# Swapping residues in a nanobody against the SRP54 M-domain

The target is the M-domain of signal recognition particle subunit SRP54 from Rotaria sp. Silwood2: MFSGFGTEFMSKSNERESQARVKKMIYIMDSMNDSELDHPDGAKLFKTQPARYNRVARGASVSIRDVQDLIG

The starting nanobody, numbered sequentially along its chain: QVQLQESGGGLVQTGGSLRLSCKASGRSLRPYMFAWSRQAPGKQREFVASIPWAIDVTYYSGSVKGRFTVSRDNAKETVYLQMNDLKPEDSAVYYCAARSLLRKYRTGEPFIYWGRGTQVTVSS

The two are predicted to dock like this:
Amino acid sequence: MFSGFGTEFMSKSNERESQARVKKMIYIMDSMNDSELDHPDGAKLFKTQPARYNRVARGASVSIRDVQDLIG
Amino acid sequence: QVQLQESGGGLVQTGGSLRLSCKASGRSLRPYMFAWSRQAPGKQREFVASIPWAIDVTYYSGSVKGRFTVSRDNAKETVYLQMNDLKPEDSAVYYCAARSLLRKYRTGEPFIYWGRGTQVTVSS
Repeated sequence: MFSGFGTEFMSKSNERESQARVKKMIYIMDSMNDSELDHPDGAKLFKTQPARYNRVARGASVSIRDVQDLIG
Repeated sequence: QVQLQESGGGLVQTGGSLRLSCKASGRSLRPYMFAWSRQAPGKQREFVASIPWAIDVTYYSGSVKGRFTVSRDNAKETVYLQMNDLKPEDSAVYYCAARSLLRKYRTGEPFIYWGRGTQVTVSS
């Protein structure tokens, strides 16, 4: 594992909120399928098929707004 | 596949500034953490700074904090490293790297994508 780039953002200093934001982002992206992750216009894909917001938010245990904020 | 190409290296005097660029292409960059690392001759490659593509969170090594700034321009698909107050100890080949933040497997995904590097030389 290349720890030089993975572990620095887990620091407990004044970055606790930043760590939470990164974790939320990771959870959201882990709940997206490959076609969503690789889509050239993910915001349009989700806007035209809004049930995707619900599925991803549920899988990541976040709000639909959190998914919208990340994807657009 | 993600391709990374660094540019902007060169020779600069102590106390000077340079800005490095890393142009990224290939697939959607959203799931990646981007980082700058550097390697001086005879030394191990060391972490410098990082930024995820999707959110505005930055991390720095202690040796560069306060002097270097990592940033990105999503529309240009480019990550930057602004290096101020350069010291001879900053002389190295600087590499751009990208690592997927996904915990799940994606076929054909190497652990880290690396650029070819750009030389920075800081003279006394």

Every structure and binding outcome here is a computer prediction, not a measurement.

## R103H

In the binder's CDR3, Arg103 rests against target Ile26 and Tyr27 and forms a salt bridge with Asp30. What verdict does R103H earn for predicted binding?

Favourable, and it becomes the running best. His103 hydrogen-bonds to target Asp30 through both side chain and backbone, suggesting that a compact polar partner can replace the long, charged one.

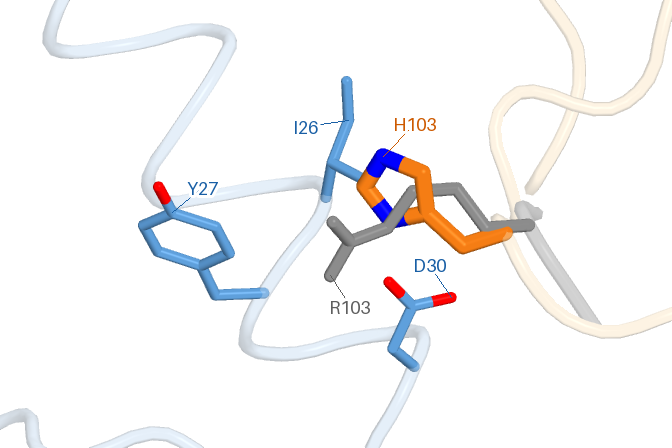
R103H near target Ile26, Tyr27 and Asp30, with the old side chain gray, the new one orange and target residues blue. Dashes in these pictures mark polar contacts in a single prediction; the text follows the consensus of the predictions, so the two can differ.

## K104N

Next door, Lys104 lies against target Asp30 and hydrogen-bonds to the Met32 backbone. How should K104N rank against the running best?

Below it in predicted binding, so the lysine stays. Asn104 only grazes target Asp30, probably being too short to make the backbone bond.

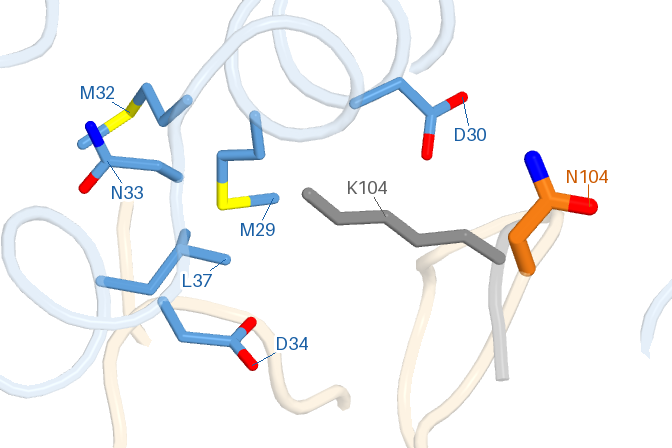
K104N beside target Asp30, Met32 and Asp34.

## M33E and P52V

The binder's Met33 (CDR1) touches target Phe5, and its Pro52 (CDR2) touches target Met25. Do M33E and P52V improve binding, or are they a liability?

They improve predicted binding and are carried forward. Both new residues keep the old partners, while binder Leu101 gains target Met25 and binder Arg106 pairs with target Asp34. These adjustments may help, but neither swap can be credited alone.

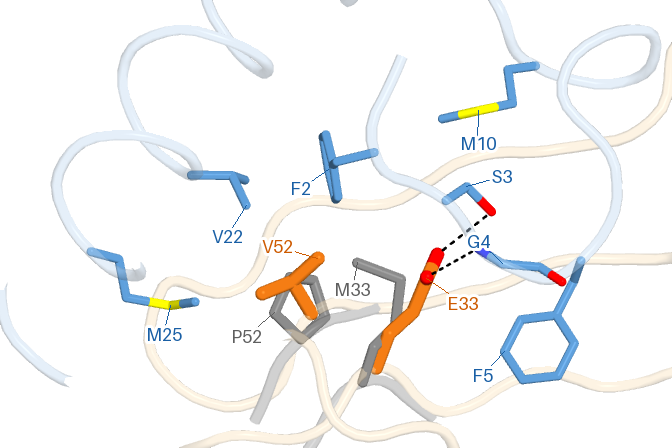
M33E and P52V near target Phe5 and Met25.

## K104N with Glu33 and Val52 in place

Binder Lys104 now hydrogen-bonds to both Asp30 and the Met32 backbone on the target. Does K104N reduce binding here?

Yes, predicted binding drops sharply, and the swap is discarded. Asn104 has no lasting contact and the pose shifts, suggesting that the lysine helps anchor this version of CDR3.

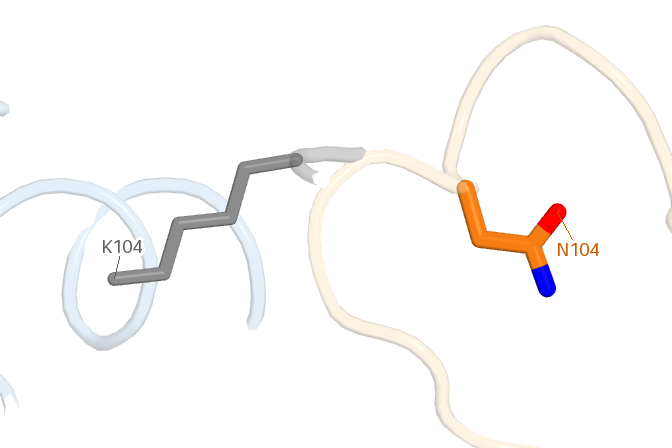
K104N with the binders superimposed and no target residue near enough to draw.

## H103R and K104N

Binder His103 touches target Ile26 and bonds to Asp30, while binder Lys104 holds target Asp30 and Met32. Can H103R with K104N be regarded as beneficial?

No, the pair is predicted to be strongly detrimental. The pose moves and neither new residue holds the target. Restoring the arginine evidently does not make up for losing the lysine.

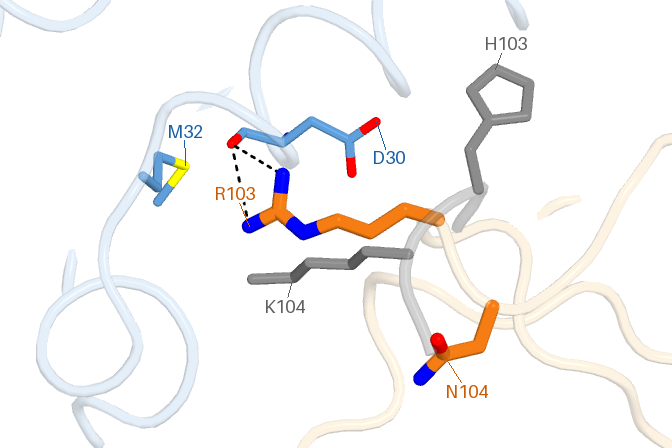
H103R and K104N near target Asp30 and Met32, with the binders superimposed.

## K104N and F111E

Binder Lys104 still holds target Asp30 and Met32, whereas Phe111, also in CDR3, has no stable contact. What is the verdict on K104N with F111E?

Favourable: predicted binding rises, making this the running best. Asn104 merely brushes the target and Glu111 makes no lasting contact, but binder Arg99 gains a salt bridge to target Glu8. Since K104N alone hurt this same design, F111E makes the difference in the presence of Asn104, presumably indirectly.

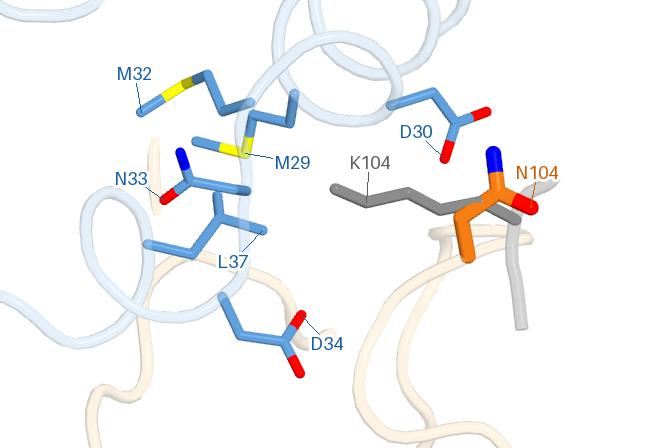
K104N near target Asp30, Met32 and Asp34.

## P31D and L102R

In CDR1, Pro31 grazes target Met29; in CDR3, Leu102 nestles against target Met29 and Leu37. Where do P31D and L102R together rank?

Far below the running best in predicted binding. The binder docks differently, with Arg102 paired to target Asp30 and Asp31 out of steady contact. Charges probably suit this hydrophobic patch poorly.

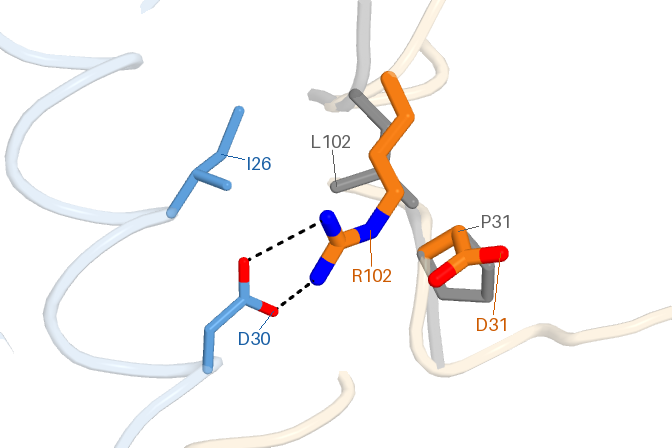
L102R and P31D near target Ile26 and Asp30, with the binders superimposed.

## I55V

CDR2's Ile55 covers target Arg21, Val22 and Met25, and its backbone bonds to Arg21. Is I55V an improvement or a liability?

Neither; predicted binding is about the same, and isoleucine stays. Val55 loses target Arg21 but keeps Val22 and Met25, which may be the contacts that matter.

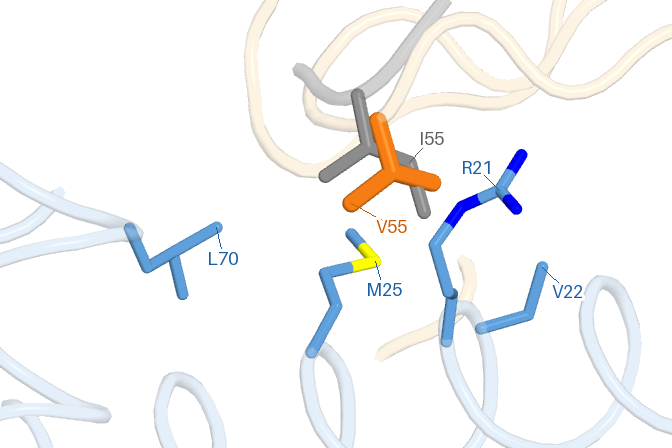
I55V against target Arg21, Val22 and Met25.

## E33S and N104R

In the running best, binder Glu33 touches target Phe5 and hydrogen-bonds to the Gly6 backbone and Thr7. Binder Asn104 skims target Asp30 and Asp34. Do E33S and N104R reduce binding?

Yes, in the prediction they do. Arg104 bonds to the target's Met32 backbone and Asp34, but Ser33 keeps only target Phe5. The lost glutamate bonds may outweigh the gains.

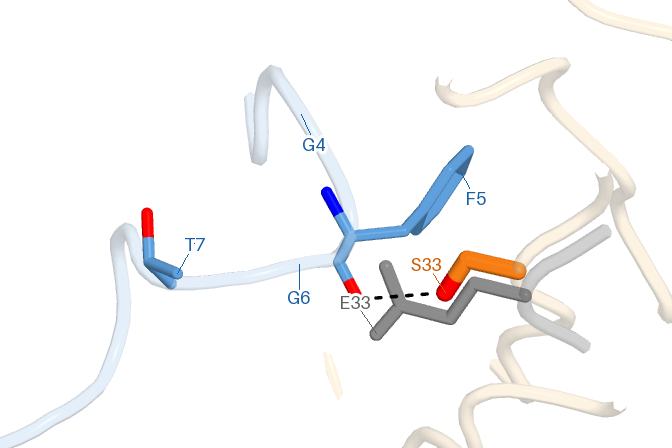
E33S beside target Phe5, Gly6 and Thr7.

## E33R and N104K

The same binder positions change: Glu33, bonded to target Gly6 and Thr7, and the loosely engaged Asn104. Is E33R with N104K beneficial?

No, it is predicted to be detrimental. Lys104 recovers the target's Met32 backbone, yet Arg33 only brushes target Phe5 and Val22. Arginine likely cannot replace glutamate as an acceptor for backbone NH groups.

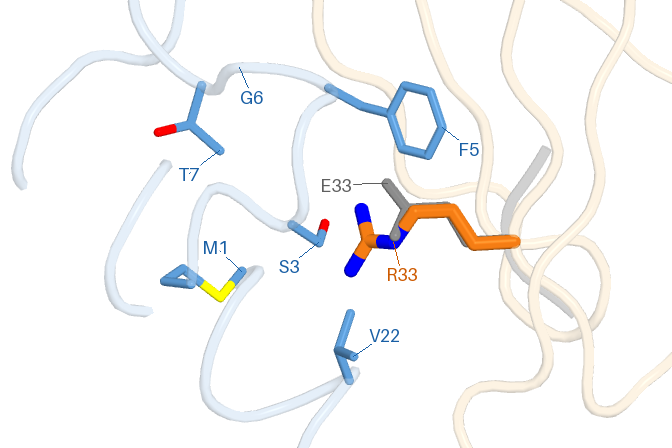
E33R near target Phe5, Gly6, Thr7 and Val22.

## R30S and E33S

In CDR1, Arg30 leans on target Met29 and bonds to the Leu70 backbone, while Glu33 holds target Gly6 and Thr7. What verdict goes to R30S with E33S?

Very unfavourable; predicted binding falls steeply. Both serines make only glancing contacts, apparently lacking the reach, and binder Arg99 loses target Glu8.

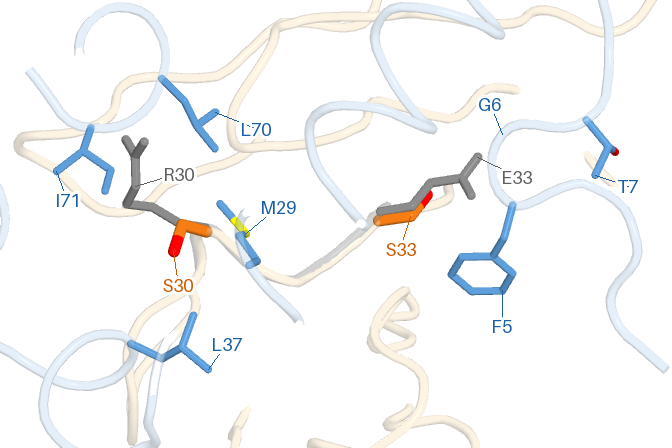
R30S and E33S near target Phe5, Thr7, Met29 and Leu70.

## H103S and R106F

In CDR3, His103 bonds to target Asp30 and Arg106 forms a salt bridge with target Asp38. How does the H103S and R106F variant rank?

Far below the running best in predicted binding. Neither replacement stays in contact. Serine is probably too short, and phenylalanine offers an aspartate no polar partner.

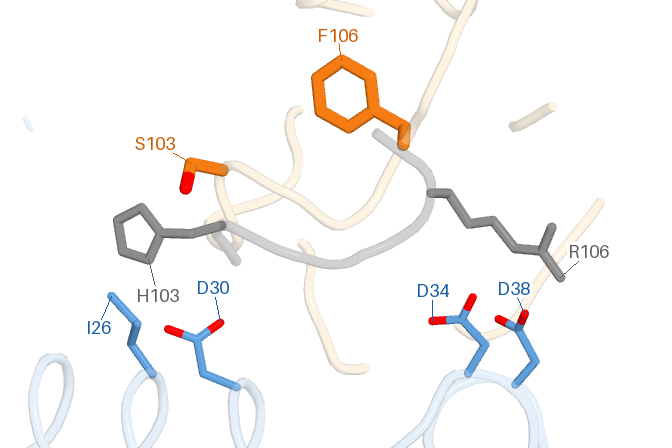
H103S and R106F near target Asp30, Asp34 and Asp38.

## S28N and L102Y

CDR1's Ser28 bonds to the backbone of target Leu37, and CDR3's Leu102 sits against target Met29 and Leu37. Do S28N and L102Y help or hinder?

They are a serious predicted liability. Tyr102 keeps the same partners, but Asn28 loses the bond and binder Tyr105 loses its hold on target Asp38. Either larger side chain might disturb the fit.

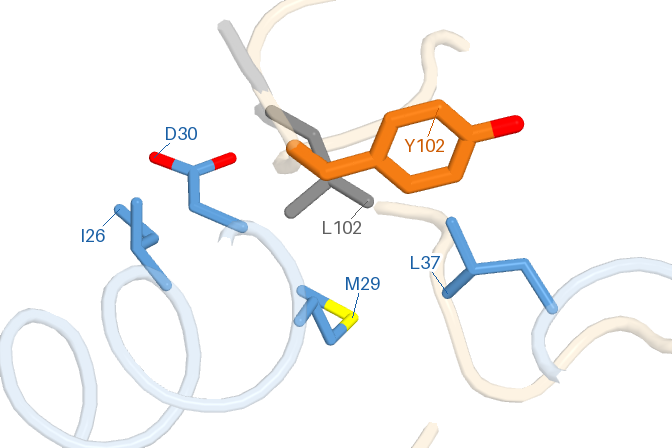
L102Y against target Met29 and Leu37.

## L101G

CDR3's Leu101 touches target Thr7, Met25 and Ile26. Does L101G reduce binding?

Yes, predicted binding falls drastically, and no reliable binding pose emerges. Glycine probably leaves a hydrophobic gap and may also loosen the loop.

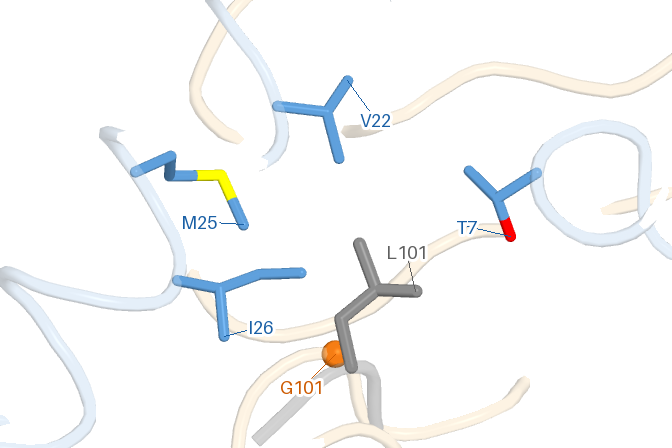
L101G near target Thr7, Met25 and Ile26, with the designs superimposed.

## Y59I

CDR2's Tyr59 lies against target Gly6, Thr7 and Met10. Can Y59I be considered beneficial?

No, it is predicted to be inconsequential, and tyrosine stays. Ile59 still meets target Gly6 and Met10, so the aromatic ring seems dispensable.

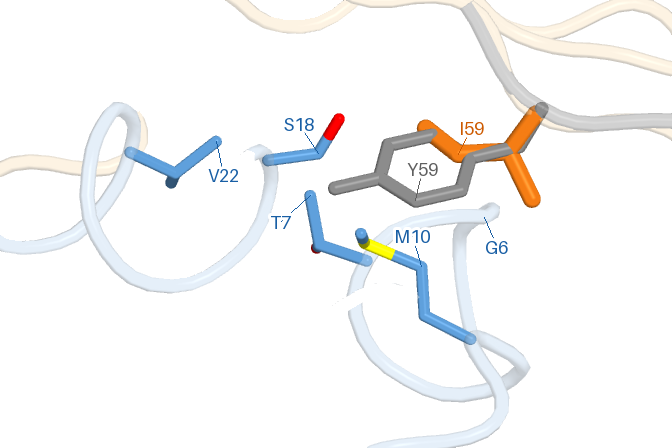
Y59I near target Gly6, Thr7 and Met10.

## F34W and A54L

CDR1's Phe34 only skims target Phe5, as CDR2's Ala54 does target Met25 and Met29. What is the verdict on F34W with A54L?

Strongly unfavourable for predicted binding. Leu54 settles against both methionines, but Trp34 has no lasting contact, and binder Leu102 and Tyr105 lose target Leu37. The added bulk may displace CDR3.

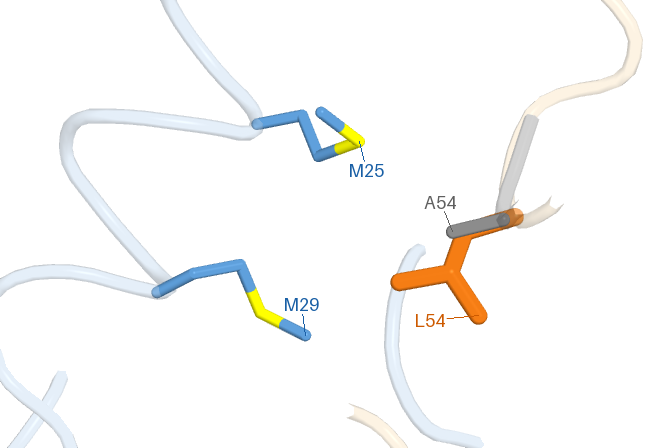
A54L beside target Met25 and Met29.

## R30H and P31W

Binder Arg30 holds target Met29 and the Leu70 backbone, while binder Pro31 just reaches target Met29. Where do R30H and P31W rank?

Below the running best in predicted binding. His30 keeps the backbone bond, and Trp31 spreads over target Met29, Met32, Leu37 and Leu70. However, binder Leu101 loses target Thr7 and Ile26, so the gains may come at CDR3's expense.

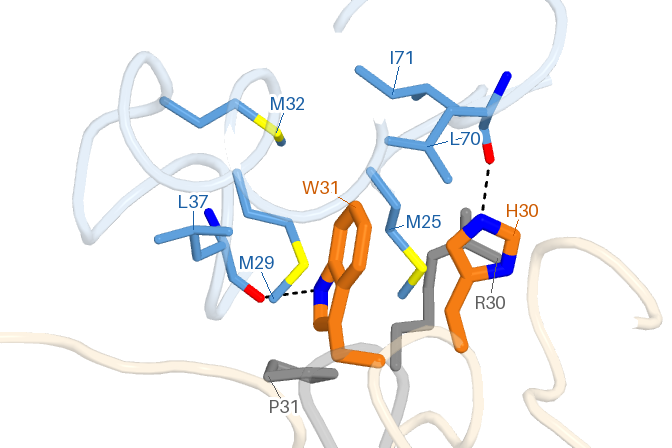
R30H and P31W near target Met29, Met32, Leu37 and Leu70.

## R30I and I55Y

Binder Arg30 engages target Met29 and Leu70, and binder Ile55 covers target Arg21, Val22 and Met25. Are R30I and I55Y an asset or a liability?

A large predicted liability, leaving no trustworthy pose to inspect. Isoleucine cannot make the arginine's side-chain hydrogen bonds, and tyrosine may crowd the target helix; either could be responsible.

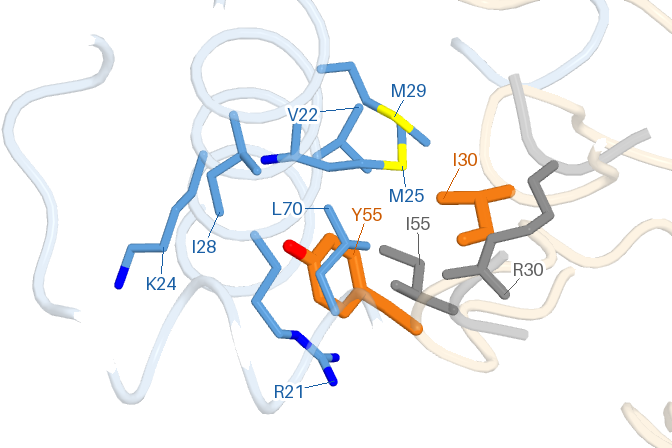
R30I and I55Y near target Arg21, Val22, Met25, Met29 and Leu70.

## Y105H and R106K

In CDR3, Tyr105 lies across target Asp34, Leu37 and Asp38, hydrogen-bonding to Asp38, which also pairs with binder Arg106. Do Y105H and R106K reduce binding?

Yes, predicted binding declines. Lys106 preserves the salt bridge, but His105 drops out of steady contact, which suggests that the larger ring matters.

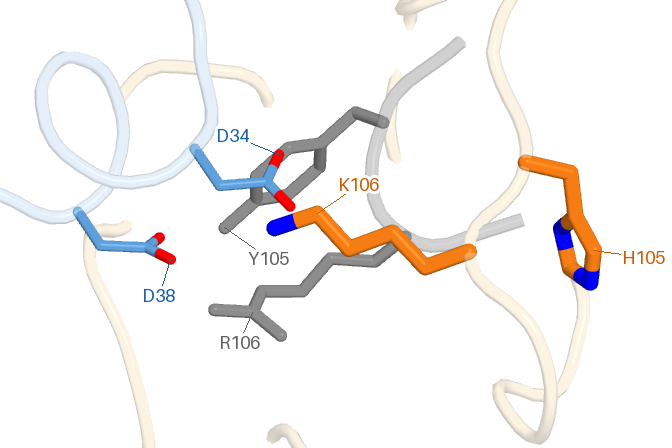
Y105H and R106K near target Asp34 and Asp38, with the binders superimposed.

## What does this target want from a binder?

The best design carries M33E, P52V, R103H, K104N and F111E, and is predicted to bind far better than the start, with a confidently modelled interface: QVQLQESGGGLVQTGGSLRLSCKASGRSLRPYEFAWSRQAPGKQREFVASIVWAIDVTYYSGSVKGRFTVSRDNAKETVYLQMNDLKPEDSAVYYCAARSLLHNYRTGEPEIYWGRGTQVTVSS

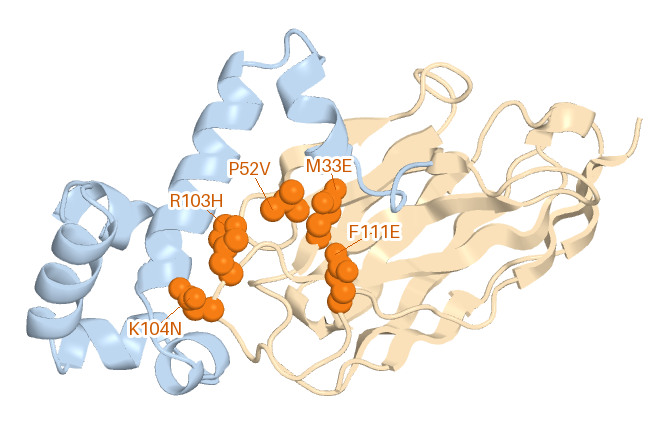
The final complex, with the target pale blue, the binder pale orange and the changed side chains as orange spheres.

The predictions favour hydrophobic side chains against the target's Val22, Met25, Ile26, Met29 and Leu37, supplied by binder Val52, Ile55, Leu101 and Leu102. The clearest case is Leu101, whose replacement alone is very costly. Smaller aliphatic residues are tolerated at binder positions 55 and 59.

Around that patch, they favour polar groups with the right reach. Binder Glu33 bonds to target Gly6 and Thr7, and binder Arg99 pairs with target Glu8, both also touching target Phe5. Binder Ser28 and Arg30 bond to the target backbone, while binder His103, Tyr105 and Arg106 meet the acidic stretch of target Asp30, Asp34 and Asp38. Binder Asn104 is favoured only alongside Glu111.

The predictions argue against shortening these anchors to serine, placing charge on the hydrophobic patch, or adding bulk that costs CDR3 its contacts. Those warnings come from paired swaps, so the blame on any one position remains uncertain.